Designing a nanobody against a Halarcobacter regulator of ribonuclease activity B domain-containing protein

The most distinctive residue at this site is a glutamate near the target's C-terminus, which the starting nanobody surrounds with lysine, arginine and threonine side chains. The target is a regulator of ribonuclease activity B domain-containing protein from Halarcobacter, possibly just one domain of it. All structures and effects on binding here are computed predictions, not measurements.

Target sequence: MEKNIKKFFNETAKENNLNLNNKLSWGFYFSHKQSDNLQEAKNLLDPNRYSSSEIIFENKTYYLCVEEISVHNVDSLYNRCKEFQTLAEKLHINSFDGFDVEEIAVS

Starting nanobody: QVQLQESGGGLVQPGGSLRLSCAASGSDFSDYSMGWYRQPPGKQREWVATIKFYGYTKYADSVKGRFAISRDNAKNTVYLQMNDLKPEDTAVYYCNARYYSSYSWGQGTQVTVSS

Here is the predicted structure of the unmutated complex.
Amino acid sequence: MEKNIKKFFNETAKENNLNLNNKLSWGFYFSHKQSDNLQEAKNLLDPNRYSSSEIIFENKTYYLCVEEISVHNVDSLYNRCKEFQTLAEKLHINSFDGFDVEEIAVS
Amino acid sequence: QVQLQESGGGLVQPGGSLRLSCAASGSDFSDYSMGWYRQPPGKQREWVATIKFYGYTKYADSVKGRFAISRDNAKNTVYLQMNDLKPEDTAVYYCNARYYSSYSWGQGTQVTVSS
């Protein structure tokens, strides 16, 4: 986890000319065989921090898809991913799958 | 890692339409979230539209209602249907694929909207 985050900030962002000083859309993903545990996780999310949280069903798998519009650095992203990993373990969710990021126009 | 090639750009009059395609090669296309970005002349690259690996779509405010992103996983292709085109839509359009911390970009296709 931490090695992949450091690689993202030190290599991937530079290679793709991502401006990490801008607010970006950070996606966080959980996967599970049923929706109930994901709904419990969704209900525990801070409603003021996340711009969206949606449960979807695709390819026989349920996903909880969380979006945060913010600025992150290595430490803050690591702490967020650890928080979600711990939440997945606590709620017996099959997997916290990780993060992605995209540039968006945000005011 | 996936390789991307855009097509479908060209010259079009205001009010016209174009459909951009982005063909992906490599494995696991259905795992990738796909996006369209554009770089207007003399300006920084800006986000246009996203289609998530699970089908959810998002659009920049400037293109909502005029542009539609879609994907065909069987053909390893993402599309951008652009309707009611305006001179301010003139840009090089880039396809982007991402899978966690992995990023891939196409070479770009020029769209010019001019009378």

Numbering is sequential along each chain, not by an antibody scheme, and every mutation is in the binder. The glutamate is the target's Glu102, on a sheet that also presents Tyr29, Ile56, Tyr63, Glu67 and Asp100. The binder's CDR2 covers this sheet, CDR3 reaches a helix bearing the target's Phe8, Thr12 and Asn16, and the framework meets the target's tail at Glu103 and Ile104.

1. K52I+Y54W changes two CDR2 residues. Lys52 hydrogen-bonds to the target's Tyr29 and forms a salt bridge with Glu102, while Tyr54 rests against Tyr29, Ile56 and Cys65. For this binder, the pair is predicted to hinder binding severely. No reliable complex emerges, so the starting design stays. Isoleucine cannot replace lysine's polar bonds and tryptophan may be too bulky, but either could be responsible.

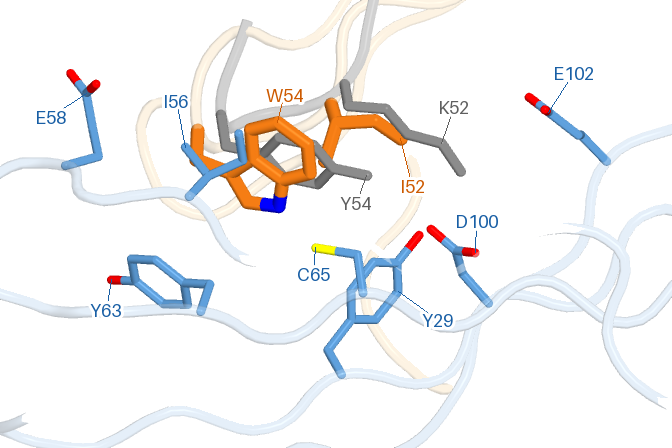
K52I+Y54W near the target's Tyr29, Ile56, Cys65 and Glu102, with old side chains in gray, new ones in orange and target residues in blue. Throughout, dashed lines are the polar contacts of just the one model drawn; some don't hold up in repeat predictions, and the text doesn't count them.

2. Y100K replaces a CDR3 tyrosine that lies along the target's Asp97, Gly98 and Phe99 and hydrogen-bonds to the Asp97 backbone. Upon this mutation, the complex is predicted to form more readily, making this the best design so far. Lys100 makes a backbone-to-backbone hydrogen bond with Phe99, while the binder's Tyr103 loses touch with the target's Phe8. A positive charge may suit this acidic neighborhood, though no new salt bridge appears to confirm that.

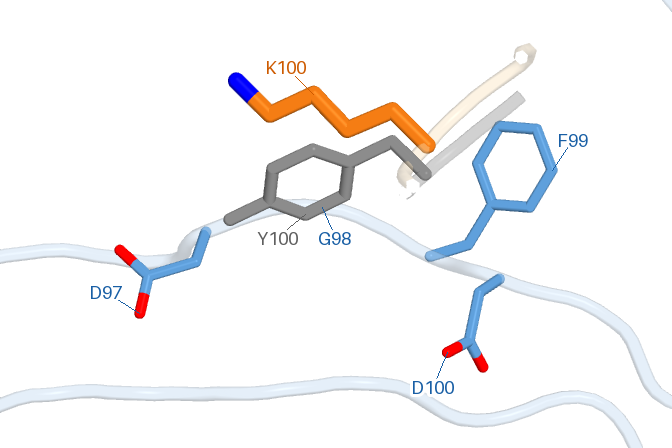
Y100K beside the target's Asp97, Gly98, Phe99 and Asp100.

3. S33L enlarges a CDR1 serine that only grazes the target's Asp100. When it is introduced into the best design so far, predicted binding declines sharply, and the mutation is set aside. The model finds no convincing placement for the binder. Perhaps leucine does not fit among these particular neighbors, but there are no contacts to explain the result.

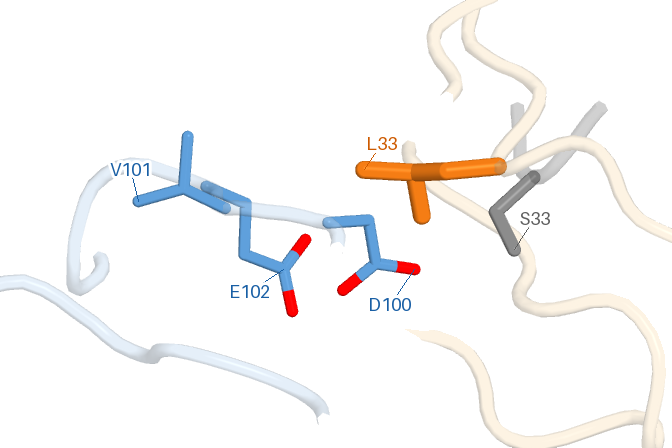
S33L near the target's Asp100, Val101 and Glu102.

4. S33R+F53L changes the same serine beside the target's Asp100, along with CDR2's Phe53, which leans on the target's Tyr29 and Tyr63. In this variant, predicted recognition of the target is much poorer, so neither mutation is kept. The complex is too uncertain to inspect. Arginine might crowd the interface, or leucine might cover the tyrosines less well than a ring does.

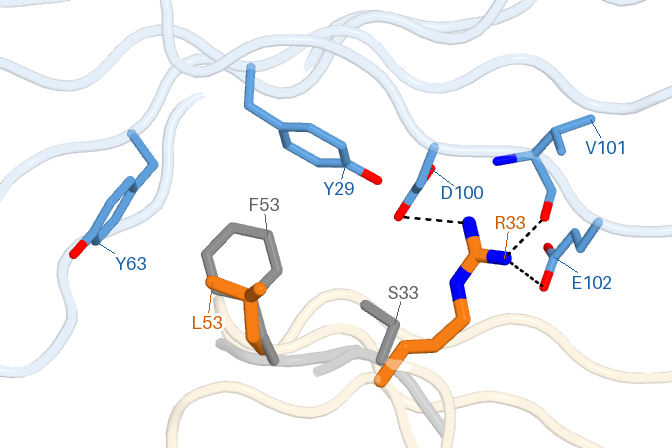
S33R+F53L with the target's Tyr29, Tyr63, Asp100 and Glu102.

5. T50R+K100H alters CDR2's Thr50, which sits against the target's Glu102 and hydrogen-bonds to it, and Lys100, whose backbone pairs with the target's Phe99. This variant will presumably bind far more weakly than the best design so far, and it is dropped. No dependable binding mode is found. Arginine may be too long for threonine's place, and histidine gives up most of lysine's charge, but the two effects cannot be separated.

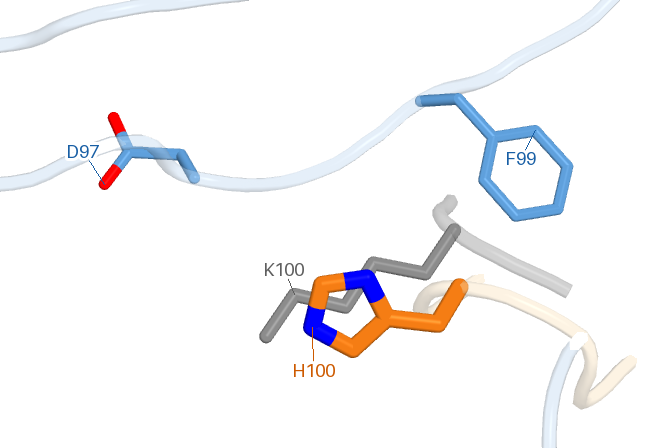
K100H beside the target's Asp97 and Phe99.

6. S33L+K58R changes Ser33, at the edge of the target's Asp100, and CDR2's Lys58, which at this stage has a salt bridge to Glu102. For this binder, the combination is predicted to help binding, and both mutations carry forward. Leu33 nestles against Asp100 and Glu102, while Arg58 bridges Glu67 and Glu102 and lies against Glu102 and Ile104. The binder's Lys52 gains a salt bridge to Asp100. In the framework, Tyr37 shifts its hydrogen bond from the backbone of the target's Glu103 to the side chain, and Trp47 gains contact with Glu103, while Arg45 loses its bonds to Asn17 and Glu103. Since S33L alone fares badly, arginine's broad charged group probably supports a pose that accommodates the leucine.

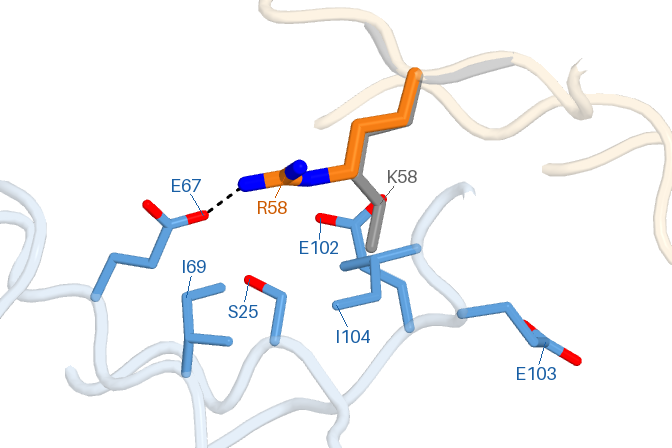
K58R among the target's Glu67, Glu102 and Ile104, with the old binder laid onto the new pose.

7. R58T shortens the arginine that links the target's Glu67 and Glu102 and touches Ile104. Upon this mutation, the complex is predicted to form far less readily, so Arg58 stays. The model cannot settle on a pose. Threonine has neither the reach nor the charge to span the glutamates, which is the likely cause.

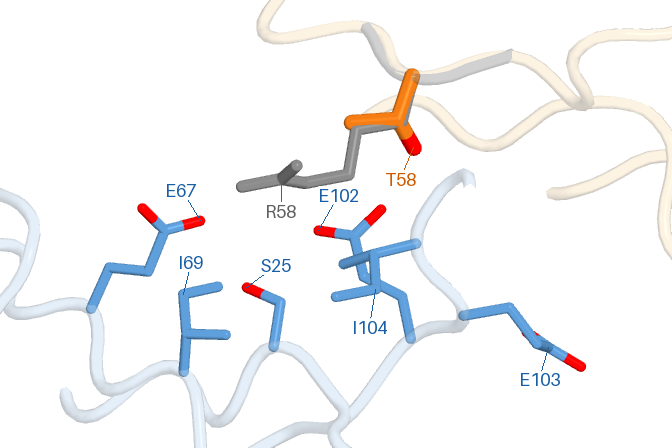
R58T near the target's Glu67, Glu102 and Ile104, with the variant laid onto the earlier design's pose.

8. Y56K replaces a CDR2 tyrosine that has no consistent contact with the target. When it is introduced, predicted binding improves, and this becomes the best design so far. Lys56 hydrogen-bonds to the target's Ser52 and forms salt bridges with Glu54 and Glu67. The binder's Arg58 and Ser101 also gain hydrogen bonds, to the target's Ser25 and Thr12 respectively. A long, positive side chain seems to exploit an acidic patch that tyrosine leaves unused.

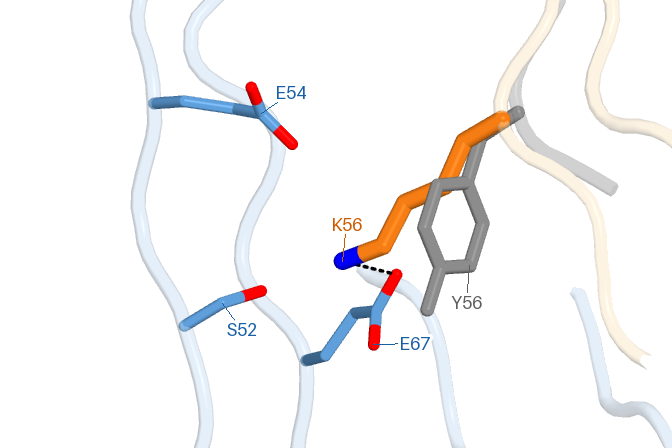
Y56K with the target's Ser52, Glu54 and Glu67.

9. L33S restores the original serine in place of the leucine lying against the target's Asp100 and Glu102. In this variant, predicted recognition is much poorer, so Leu33 remains. Ser33 makes no lasting contact, the binder's Tyr37 lets go of Glu103, and Arg58 no longer lies snugly against Glu102. New contacts from the binder's Trp47, Asp61 and Arg98, to the target's Ala105, Val106 and Glu102 respectively, do not compensate. With Arg58 and Lys56 present, leucine apparently fills a useful space, so its value depends on context.

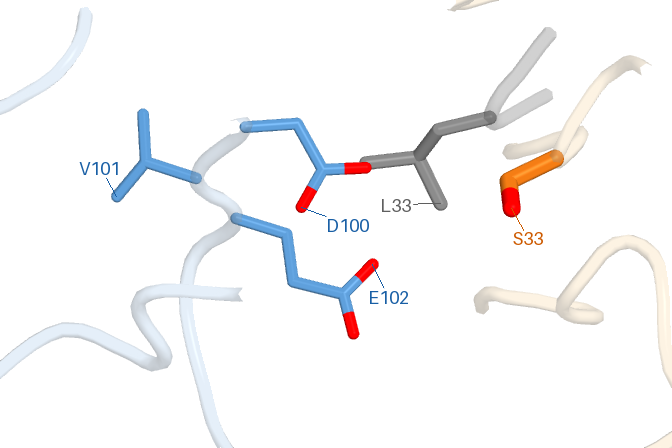
L33S near the target's Asp100, Val101 and Glu102.

10. K52D+K100R changes Lys52, now bonded to the target's Tyr29, Asp100 and Glu102, and Lys100, which now only brushes Asp97 and Phe99. This variant will presumably bind far more weakly than the best design so far, and it is discarded. No trustworthy complex is produced. Aspartate facing acidic residues is the obvious suspect, although K100R is not tested alone.

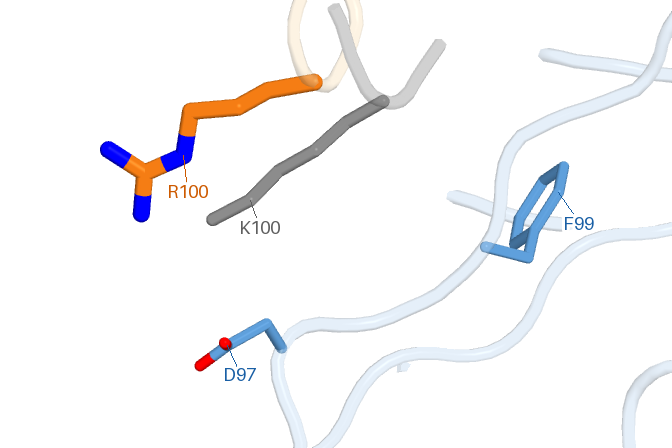
K100R near the target's Asp97 and Phe99, with the variant laid onto the earlier design's pose.

11. K52S+K56I swaps two CDR2 lysines. Lys52 engages the target's Tyr29, Asp100 and Glu102, and Lys56 engages Ser52, Glu54 and Glu67. For this binder, the pair is predicted to hinder binding greatly, so both lysines stay. The binder has no well-defined position on the target. Losing both charges over such an acidic sheet is a plausible reason, though each one's share is unknown.

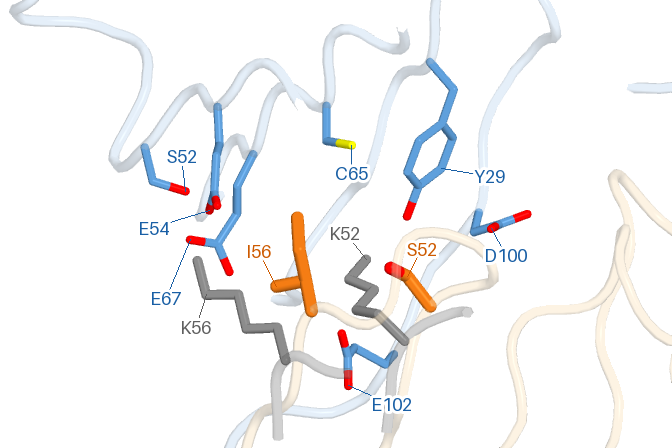
K52S+K56I with the target's Tyr29, Glu54, Glu67, Asp100 and Glu102.

12. L33H+Y54N replaces Leu33, against the target's Asp100 and Glu102, and Tyr54, against Ile56 and Cys65. Upon these mutations, the complex is predicted to form much less readily, and neither is kept. Again there is no credible pose. Both make a packing side chain more polar, which may loosen the fit at either spot.

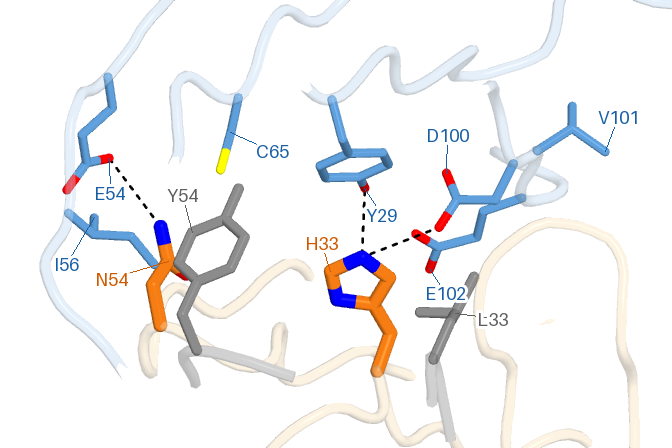
L33H+Y54N with the target's Ile56, Cys65, Asp100 and Glu102.

13. F53Y adds a hydroxyl to a ring that now contacts the target's Tyr29, Ile56, Glu58 and Tyr63. When it is introduced, predicted binding declines steeply, so Phe53 stays. Tyr53 keeps Tyr29 and Ile56 but loses Glu58 and Tyr63, and the binder's Arg58 loses its hydrogen bond to Ser25. The hydroxyl probably has no room and displaces the ring.

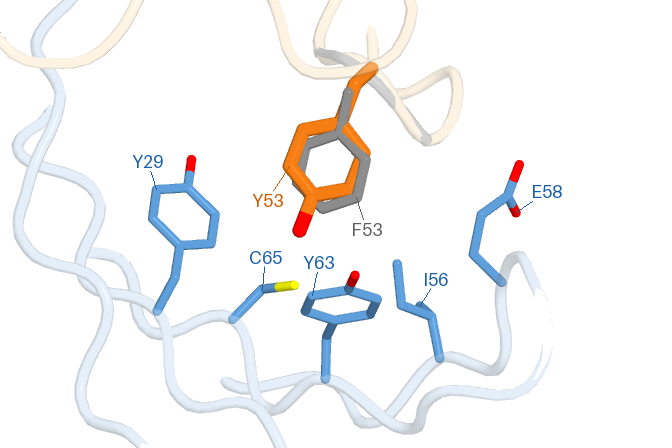
F53Y among the target's Tyr29, Ile56, Glu58 and Tyr63.

14. Y59W enlarges a CDR2 tyrosine that has only glancing contact with the target's Ala105. In this variant, predicted recognition is essentially intact, and the best design so far is unchanged. Trp59 touches Ala105 just as faintly, so the larger ring seems to find nothing more to grip.

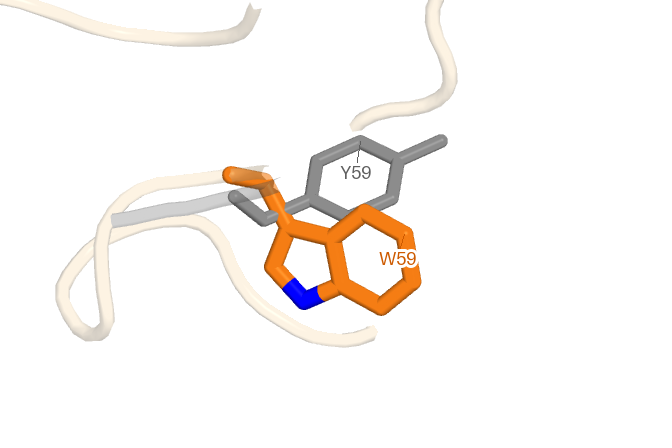
Y59W, with no target residue close enough to be drawn.

15. D28T removes a negative charge from CDR1, at a position with no regular target contact. This variant will presumably bind on par with the best design so far, and it is not adopted. Thr28 also stays clear of the target. The position is probably too distant for its charge to matter much.

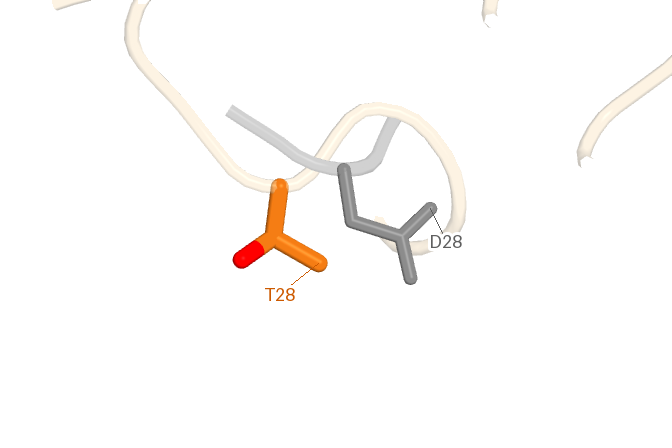
D28T, with no target residue near enough to show.

16. Y59L puts an aliphatic side chain in place of the tyrosine skimming the target's Ala105. For this binder, it is predicted to be roughly binding-neutral, and Tyr59 is retained. Leu59 makes the same marginal contact. Since tyrosine, tryptophan and leucine perform alike, this side chain likely contributes little.

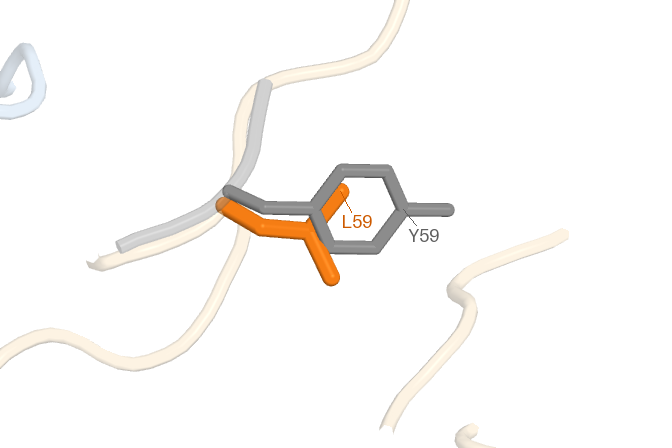
Y59L, with no target residue within drawing range.

17. F53M puts a flexible chain in place of the ring set among the target's Tyr29, Ile56, Glu58 and Tyr63. Upon this mutation, the complex is predicted to form far less readily, so it is dropped. Met53 keeps only Tyr63. The binder's Lys56 also loses its salt bridge to Glu54, and Arg58 its bond to Ser25. Taken with F53Y, this suggests that the patch needs phenylalanine's particular shape, which may also steady the rest of CDR2.

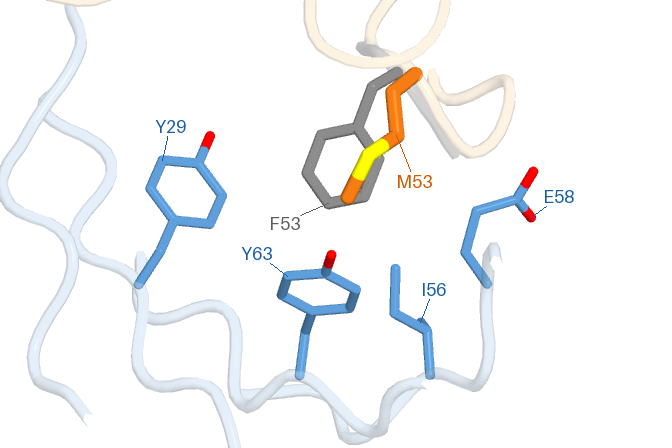
F53M among the target's Tyr29, Ile56, Glu58 and Tyr63.

18. K56T shortens the lysine bonded to the target's Ser52, Glu54 and Glu67. When it is introduced, predicted binding declines, and Lys56 stays. Thr56 makes no persistent contact, and the hydrogen bonds from the binder's Arg58 to Ser25 and from Ser101 to Thr12 disappear. This undoes the gains of Y56K, supporting the idea that the position needs length and positive charge.

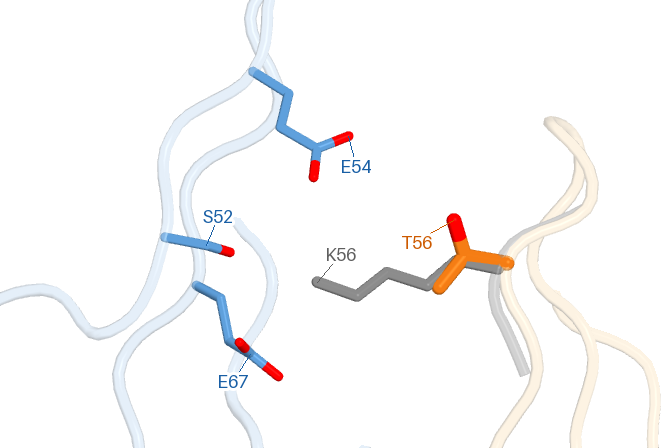
K56T near the target's Ser52, Glu54 and Glu67.

The best design overall comes from trial 8 and carries S33L+Y56K+K58R+Y100K. It is predicted to bind far better than the starting nanobody, with a confidently modelled interface.

Final nanobody: QVQLQESGGGLVQPGGSLRLSCAASGSDFSDYLMGWYRQPPGKQREWVATIKFYGKTRYADSVKGRFAISRDNAKNTVYLQMNDLKPEDTAVYYCNARYKSSYSWGQGTQVTVSS

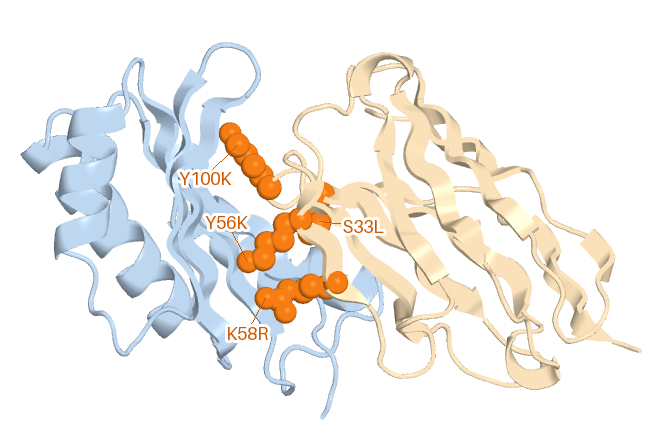
The whole final complex, with the target in pale blue, the binder in pale orange and the side chains that differ from the start as orange spheres.

What the predictions favor against this target is a positively charged CDR2 laid over the acidic sheet. The binder's Lys52 serves the target's Asp100 and Glu102, Lys56 serves Glu54 and Glu67, and Arg58 spans Glu67 and Glu102. The evidence is direct at positions 56 and 58, while position 52 changes only alongside other mutations. Lysine is also preferred to tyrosine at position 100, for less clear reasons.

Beside these charges, the predictions favor close packing: phenylalanine at binder position 53, and leucine at 33 once Arg58 is present. The binder's Thr50 on Glu102 and Tyr54 on Ile56 and Cys65 are sensible to keep, though neither is tested alone. Framework Tyr37 and Trp47 hold the target's tail, and Ser101, Tyr103 and Trp105 hold its helix, all without being varied.

The things to avoid are short, neutral side chains at binder positions 56 and 58, tyrosine or methionine at 53, and probably an acidic residue at 52. Positions 28 and 59 tolerate the changes tried but offer no predicted gain.